The target is the DNA primase/nucleoside triphosphatase C-terminal domain-containing protein from an unclassified Bacillus.

Target sequence: MQTYAEPYISHEIEDFVKRRIGRSSSNKCTGLKLYRTYKSWCSEYNTLPKSRNKFYDSLEKDFKKIRDKKYGIIFLGVRLR

Starting minibinder sequence: SMTAKEVVKVFEKVAKKIPKGSPDRKEADRLISAFKDASKRLKKLLALDDDDAPKLIKAIAKTVKRIKKLHKQLNEVFNDYPARNQ

Folding the sequences together gives this model.
Amino acid sequence: MQTYAEPYISHEIEDFVKRRIGRSSSNKCTGLKLYRTYKSWCSEYNTLPKSRNKFYDSLEKDFKKIRDKKYGIIFLGVRLR
Amino acid sequence: SMTAKEVVKVFEKVAKKIPKGSPDRKEADRLISAFKDASKRLKKLLALDDDDAPKLIKAIAKTVKRIKKLHKQLNEVFNDYPARNQ
């Protein structure tokens, strides 16, 4: 049997980081903007996103998370590409 | 890995190899249409910022499950056609 369009249903947060996030010492991004972008990316691949908290936990492995009184959760050294 | 739009393009290309008027062609076209509609619904649901709403979480999961089922059904329809360019 041969199959066209065999589904590659990958929605790992690590794949998102590889494709859409770059390191930039002069940039930061709110957690909400990052999560919205991650959800949009998941929709492009018809995949179910992880919860916001699981997404933040995964990003903390590579990027520092802080809480800002004005802007909420912020990840440092991150830019969206 | 392929985006939803890229997957649809492949499905439409393979469906065109099935003779018009055959039951398999009609079923493929129906399933592709349903797949496109489900993908649009998922995009709409994921654009909402209501992450903690139980009904929204359920609707998203159900929509993803339906898309996976439609993909599987399309591959089953295409089982007899994907190897031949005729």

All structures and outcomes here are computed predictions, not laboratory measurements.

## Round 1: L48R

The binder's loop residue L48 hydrogen-bonds through its backbone to target K39. Grafting L48R onto the starting design, our first incumbent, leaves its predicted grip about the same, so the replacement is not kept. Arginine makes the same bond, probably because a backbone contact depends little on the side chain.

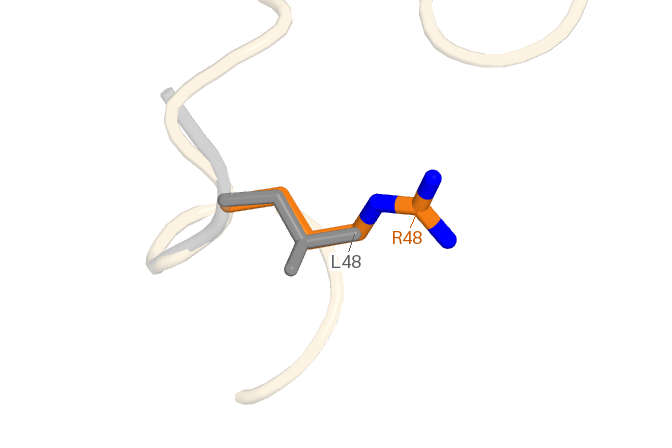
L48R, with the old side chain gray and the new one orange; target residues, blue in these close-ups, are too distant to appear here. Throughout, dashed lines are the polar contacts of just the one model drawn; a bond that most other predictions lack is treated as absent in the text.

## Round 2: K17A/K43L/L48I/N79Q

Binder K43 rests against target S43, L48 bonds to target K39, and N79 touches target M1, while K17 has no steady partner. In the prediction, this set appears to compromise binding severely, and it is dropped. The variant cannot be placed reliably on the target, so no contacts explain the loss.

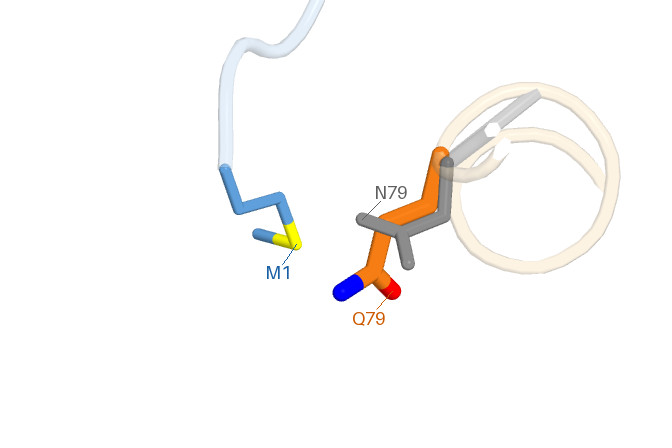
N79Q near target M1, with the variant laid onto the earlier design's pose.

## Round 3: S1M/L46M/N75V/N85S

Binder S1 touches target Y8, L46 lies across target K39, S43 and P49, and N75 meets target T3. Binder N85 makes no lasting contact. Modelled binding moves downward, and the incumbent stays.

The new first residue reaches target E6, I9, H11 and Y45, but M46 loses target K39 and V75 leaves the interface. Hydrogen bonds from binder L48 and H71 also disappear. These losses may outweigh the gains at the chain's tip.

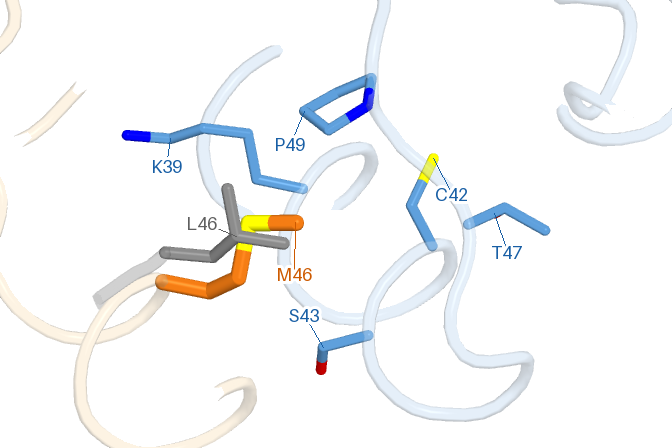
L46M among target K39, C42, S43, T47 and P49.

## Round 4: D51W/I60L

The binder's loop residue D51 forms salt bridges with target K39 and R52 and touches Y35. In helix 3, I60 leans on target L48. The variant should bind less tightly than the incumbent and is set aside.

Binder L60 preserves its contact, whereas W51 only grazes target R52. Removing a negative charge from beside a positive patch is the likelier cause, though it is not tested alone.

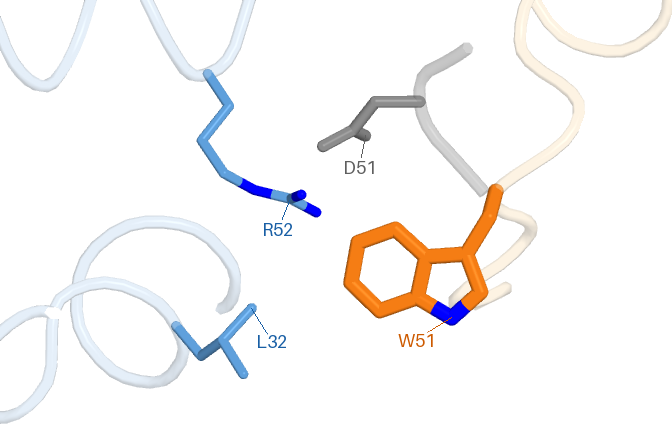
D51W near target L32 and R52, with the old binder laid onto the new pose.

## Round 5: F11P/V14I/D49R/D51S

In binder helix 1, F11 brushes target A5 and V14 touches target Y4. The loop aspartates D49 and D51 pair with target R36, K39 and R52. Adding these replacements greatly loosens the predicted grip, and none is kept.

No dependable bound arrangement emerges. Proline may disrupt the helix, and the loop's shift toward positive charge may repel the target's basic patch.

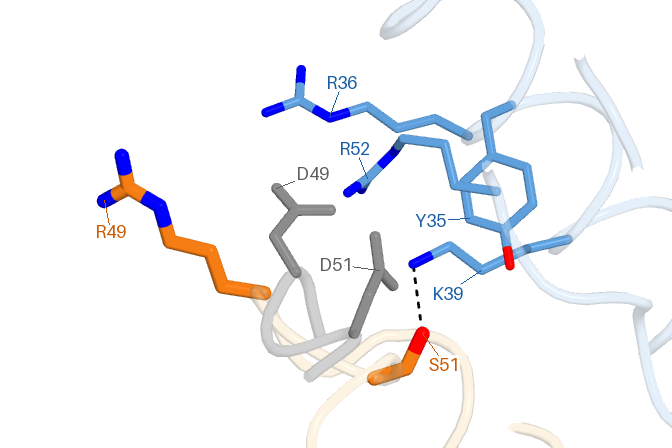
D51S and D49R with target Y35, R36, K39 and R52.

## Round 6: F35Y/L42F

Both positions lie in binder helix 2, where F35 skims target N46 and L42 presses against it. By the computation, the pair appears to boost binding, and the variant becomes the incumbent.

Y35 now hydrogen-bonds to target N46, and F42 spreads over target S43, N46 and T47. The added hydroxyl suits an amide partner and the ring offers a broader packing surface, so either or both may contribute.

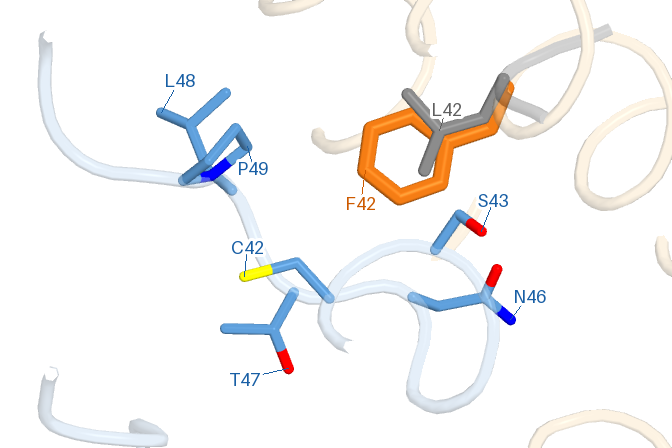
L42F with target C42, S43, N46, T47, L48 and P49.

## Round 7: L56I

L56, in binder helix 3, has no steady contact with the target. Predicted binding after L56I moves neither up nor down appreciably, so leucine stays. Isoleucine also remains off the interface, and the loss of contacts from binder S1 to target H11 and binder N79 to target Q2 seems to cost little.

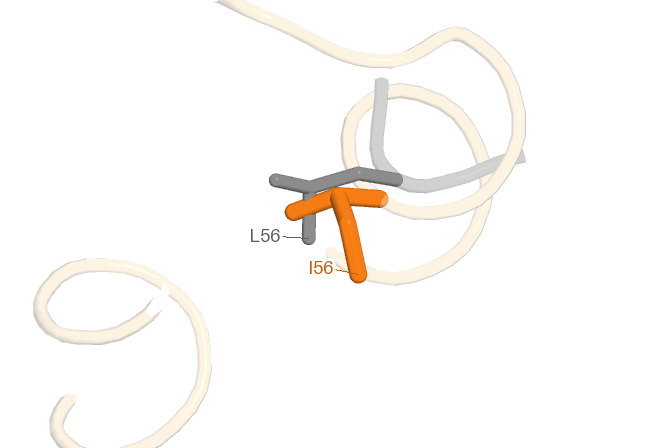
L56I, with no target residue near enough to draw.

## Round 8: S1M/N79H

Binder S1 hydrogen-bonds to target H11, while N79 touches target M1 and Q2 and bonds to the latter's backbone. The variant is expected to bind far less tightly than the incumbent and is discarded.

Methionine settles against target Y8, W41 and Y45, and H79 retains only target M1. The lost hydrogen bonds may matter, but new ones form with target Y4, so the contacts do not readily explain so large a drop.

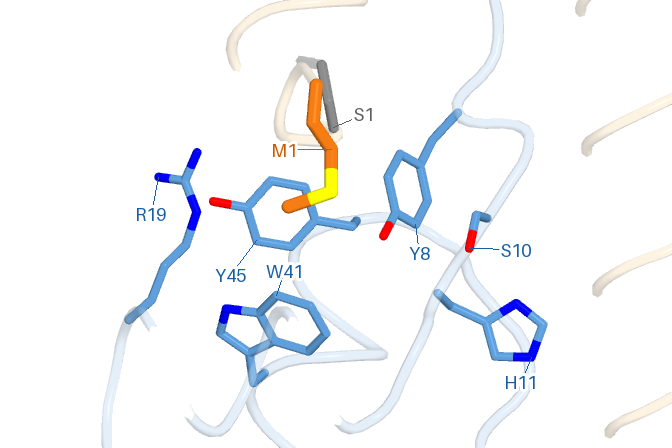
S1M with target Y8, S10, H11, R19, W41 and Y45.

## Round 9: D29E

D29, in binder helix 2, has no regular partner on the target. Grafting D29E onto the incumbent loosens its modelled grip, so aspartate stays. Glutamate finds no partner either, but binder N75 loses target Y4 and binder N79 loses target Q2. The effect may be indirect, and its cause is unclear.

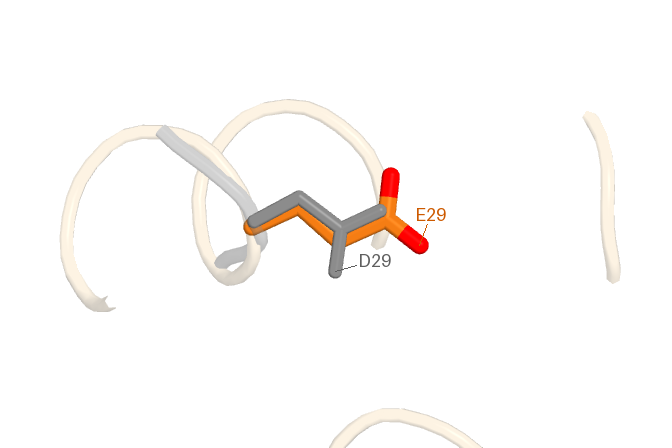
D29E, with no target residue within drawing range.

## Round 10: V14L/V64A/P82A/A83K

Binder V14 touches target Y4 and V64 touches target L48. P82 and A83, late in helix 3, make no lasting contact. Per the model, binding moves upward, and all four replacements enter the incumbent.

L14 and A64 keep the same partners. Binder E76 now meets target M1, and N79 hydrogen-bonds to target Y4. Removing proline might steady the helix end, and leucine might fit the tyrosine ring better, but no single replacement can be credited.

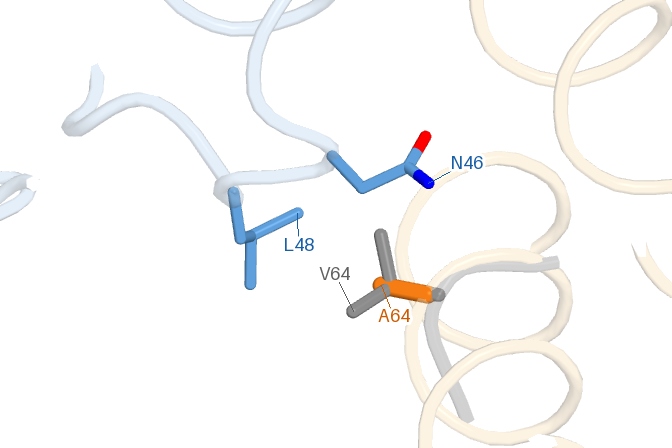
V64A beside target N46 and L48.

## Round 11: M2N

M2, in the binder's opening loop, rests on target A5. The M2N variant is predicted to bind more tightly than the incumbent and takes its place.

N2 hydrogen-bonds to target E6. Binder H71 gains a bond to that residue's backbone and joins K68 against target Y8, while binder V7 and V10 release target A5. A small polar side chain plausibly suits the glutamate, though the benefit may come from the wider rearrangement.

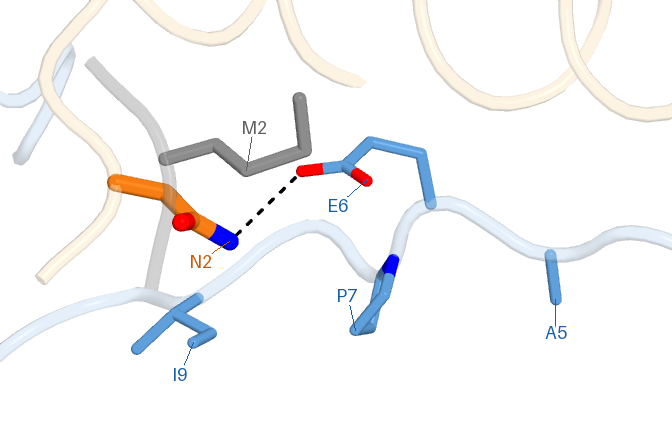
M2N with target A5, E6, P7 and I9.

## Round 12: P23D

P23, in binder helix 2, does not steadily touch the target. P23D appears neutral in the prediction and is not adopted. Binder V7 picks up target E6, but the aspartate itself stays off the interface, which probably explains the tolerance.

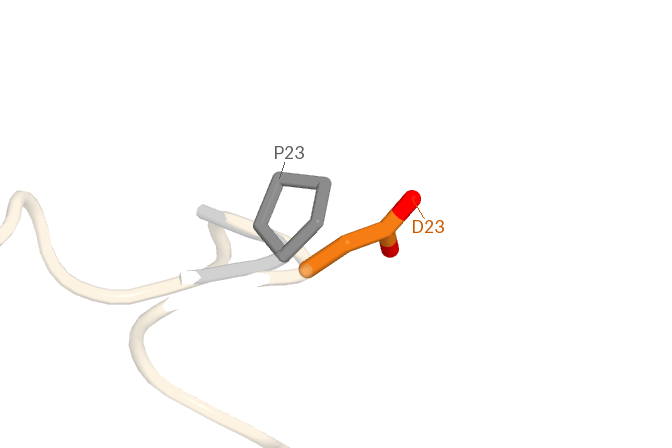
P23D, with no target residue close enough to show.

## Round 13: R41K

R41, also in binder helix 2, likewise lacks a target partner. Computed binding after R41K stays roughly level, and the incumbent stands. Lysine preserves the charge and makes no steady contact. The bond from binder N2 to target E6 gives way to packing against target I9, suggesting that this bond is not essential.

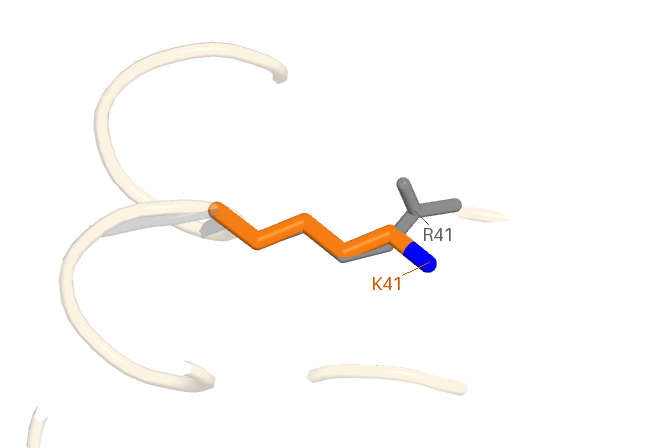
R41K, with no target residue nearby to draw.

## Round 14: F11K/Y35W/L48I/D51S

Binder F11 lies against target E6, Y35 bonds to target N46, L48 grazes target K39, and D51 pairs with target R52. The variant is expected to bind far less tightly and is rejected.

K11 hardly reaches its partner, W35 keeps packing but loses the hydrogen bond, and S51 trades the salt bridge for a hydrogen bond. I48 behaves much like leucine. Several weakened contacts probably add up.

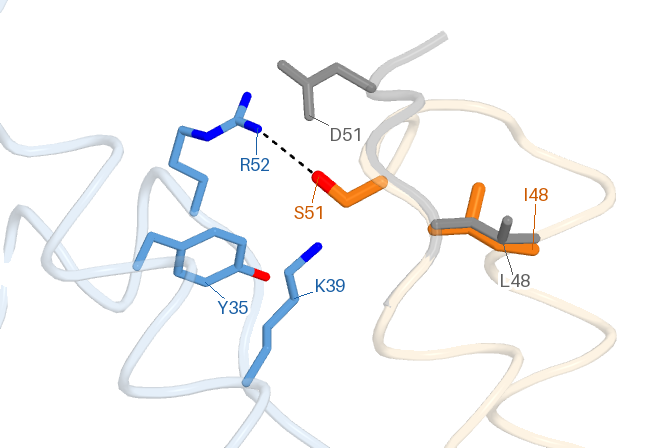
D51S and L48I with target Y35, K39 and R52.

## Round 15: A4I/K43R

Binder A4 shares a backbone-to-backbone hydrogen bond with target E44, and K43 touches target S43. Adding this pair sharply loosens the predicted grip, so neither is kept.

Both contacts survive, and I4 adds packing against target E44 and N46. However, binder N2 and H71 lose their bonds to target E6. The bulkier, branched isoleucine may nudge the binder out of position, although arginine could share the responsibility.

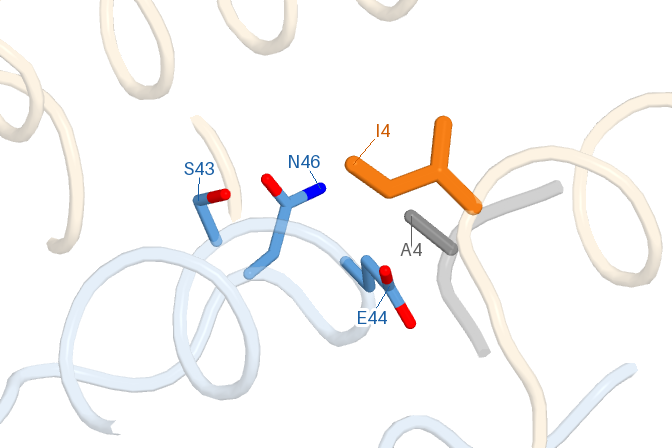
A4I beside target S43, E44 and N46.

## Round 16: K68R/H71R

In binder helix 3, K68 touches target Y8, while H71 lies along target E6, P7 and Y8 and bonds to the E6 backbone. As modelled, the pair appears to compromise binding, and the incumbent stays.

R68 has no steady partner, and R71 keeps only its packing against target E6. Long, flexible arginine probably fits this loop less well than histidine's compact ring, though the two replacements are not tested separately.

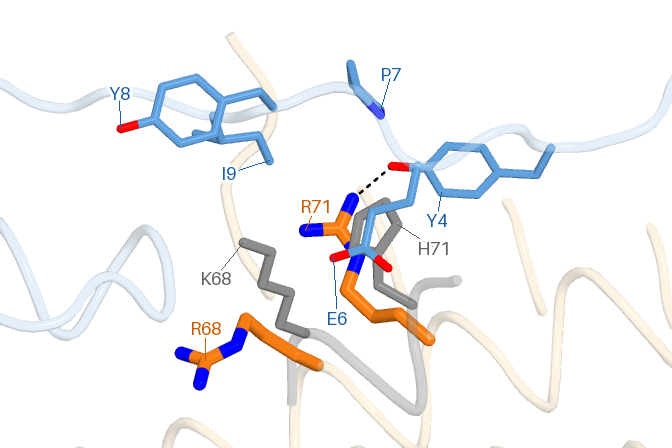
H71R and K68R with target Y4, E6, P7, Y8 and I9.

## Round 17: A64D/N75F

Binder A64 rests on target L48, while N75 touches target A5 and E6 and bonds to the E6 backbone. Predicted binding moves downward, and the pair is dropped.

D64 still meets the target's leucine, placing a charge against a nonpolar side chain. F75 shifts to target Y4, and its ring cannot supply the amide's hydrogen bond. Either mismatch could account for the decline.

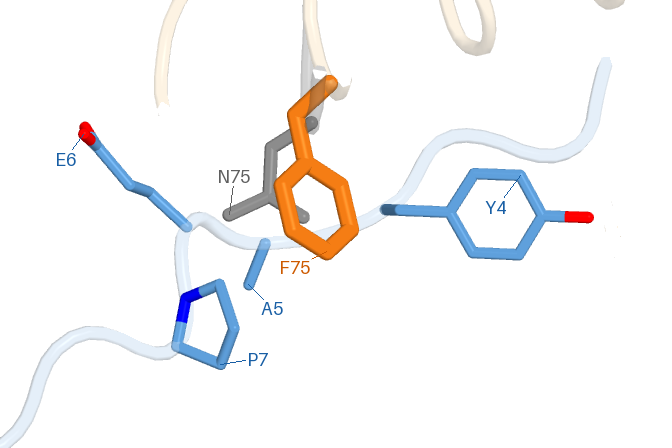
N75F with target Y4, A5, E6 and P7.

## What the predictions favor

The best design is the incumbent from round 11, carrying M2N/V14L/F35Y/L42F/V64A/P82A/A83K. It is predicted to bind far better than the starting design, and its interface is modelled with confidence.

Final sequence: SNTAKEVVKVFEKLAKKIPKGSPDRKEADRLISAYKDASKRFKKLLALDDDDAPKLIKAIAKTAKRIKKLHKQLNEVFNDYAKRNQ

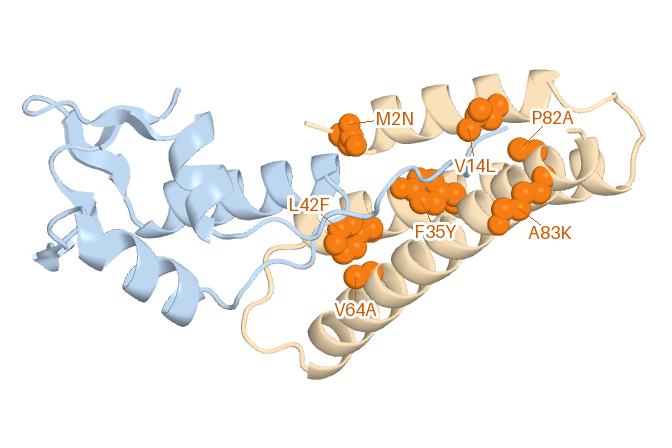
The final complex, with the target pale blue, the binder pale orange and side chains that differ from the start as orange spheres.

Around target S43 to P49, the predictions favor broad packing combined with hydrogen bonds. Binder Y35 and S39 offer hydroxyls to target N46, while F42 and L46 supply nonpolar surface. Small residues suit binder position 4, beside target E44, and position 64, against target L48.

At the target's basic patch, they favor an acidic binder loop, with D49 pairing with target R36 and D51 with target R52.

Along the target's N-terminal loop, they favor neutral polar side chains that can hydrogen-bond: binder N2, H71 and N75 to target E6, and N79 to the backbone of target Y4. Nonpolar L14 and F78 on the binder lie against that same tyrosine.

The changes to avoid, mostly inferred from combined replacements, are removing the loop's negative charges, adding bulk at binder position 4, putting proline or charge at 11 or charge at 64, and replacing the hydrogen-bonding residues at 35, 71, 75 and 79. Methionine at binder position 1 appears only in variants predicted to bind less well. Single replacements away from the interface bring no predicted gain, and even one as mild as D29E can carry a cost.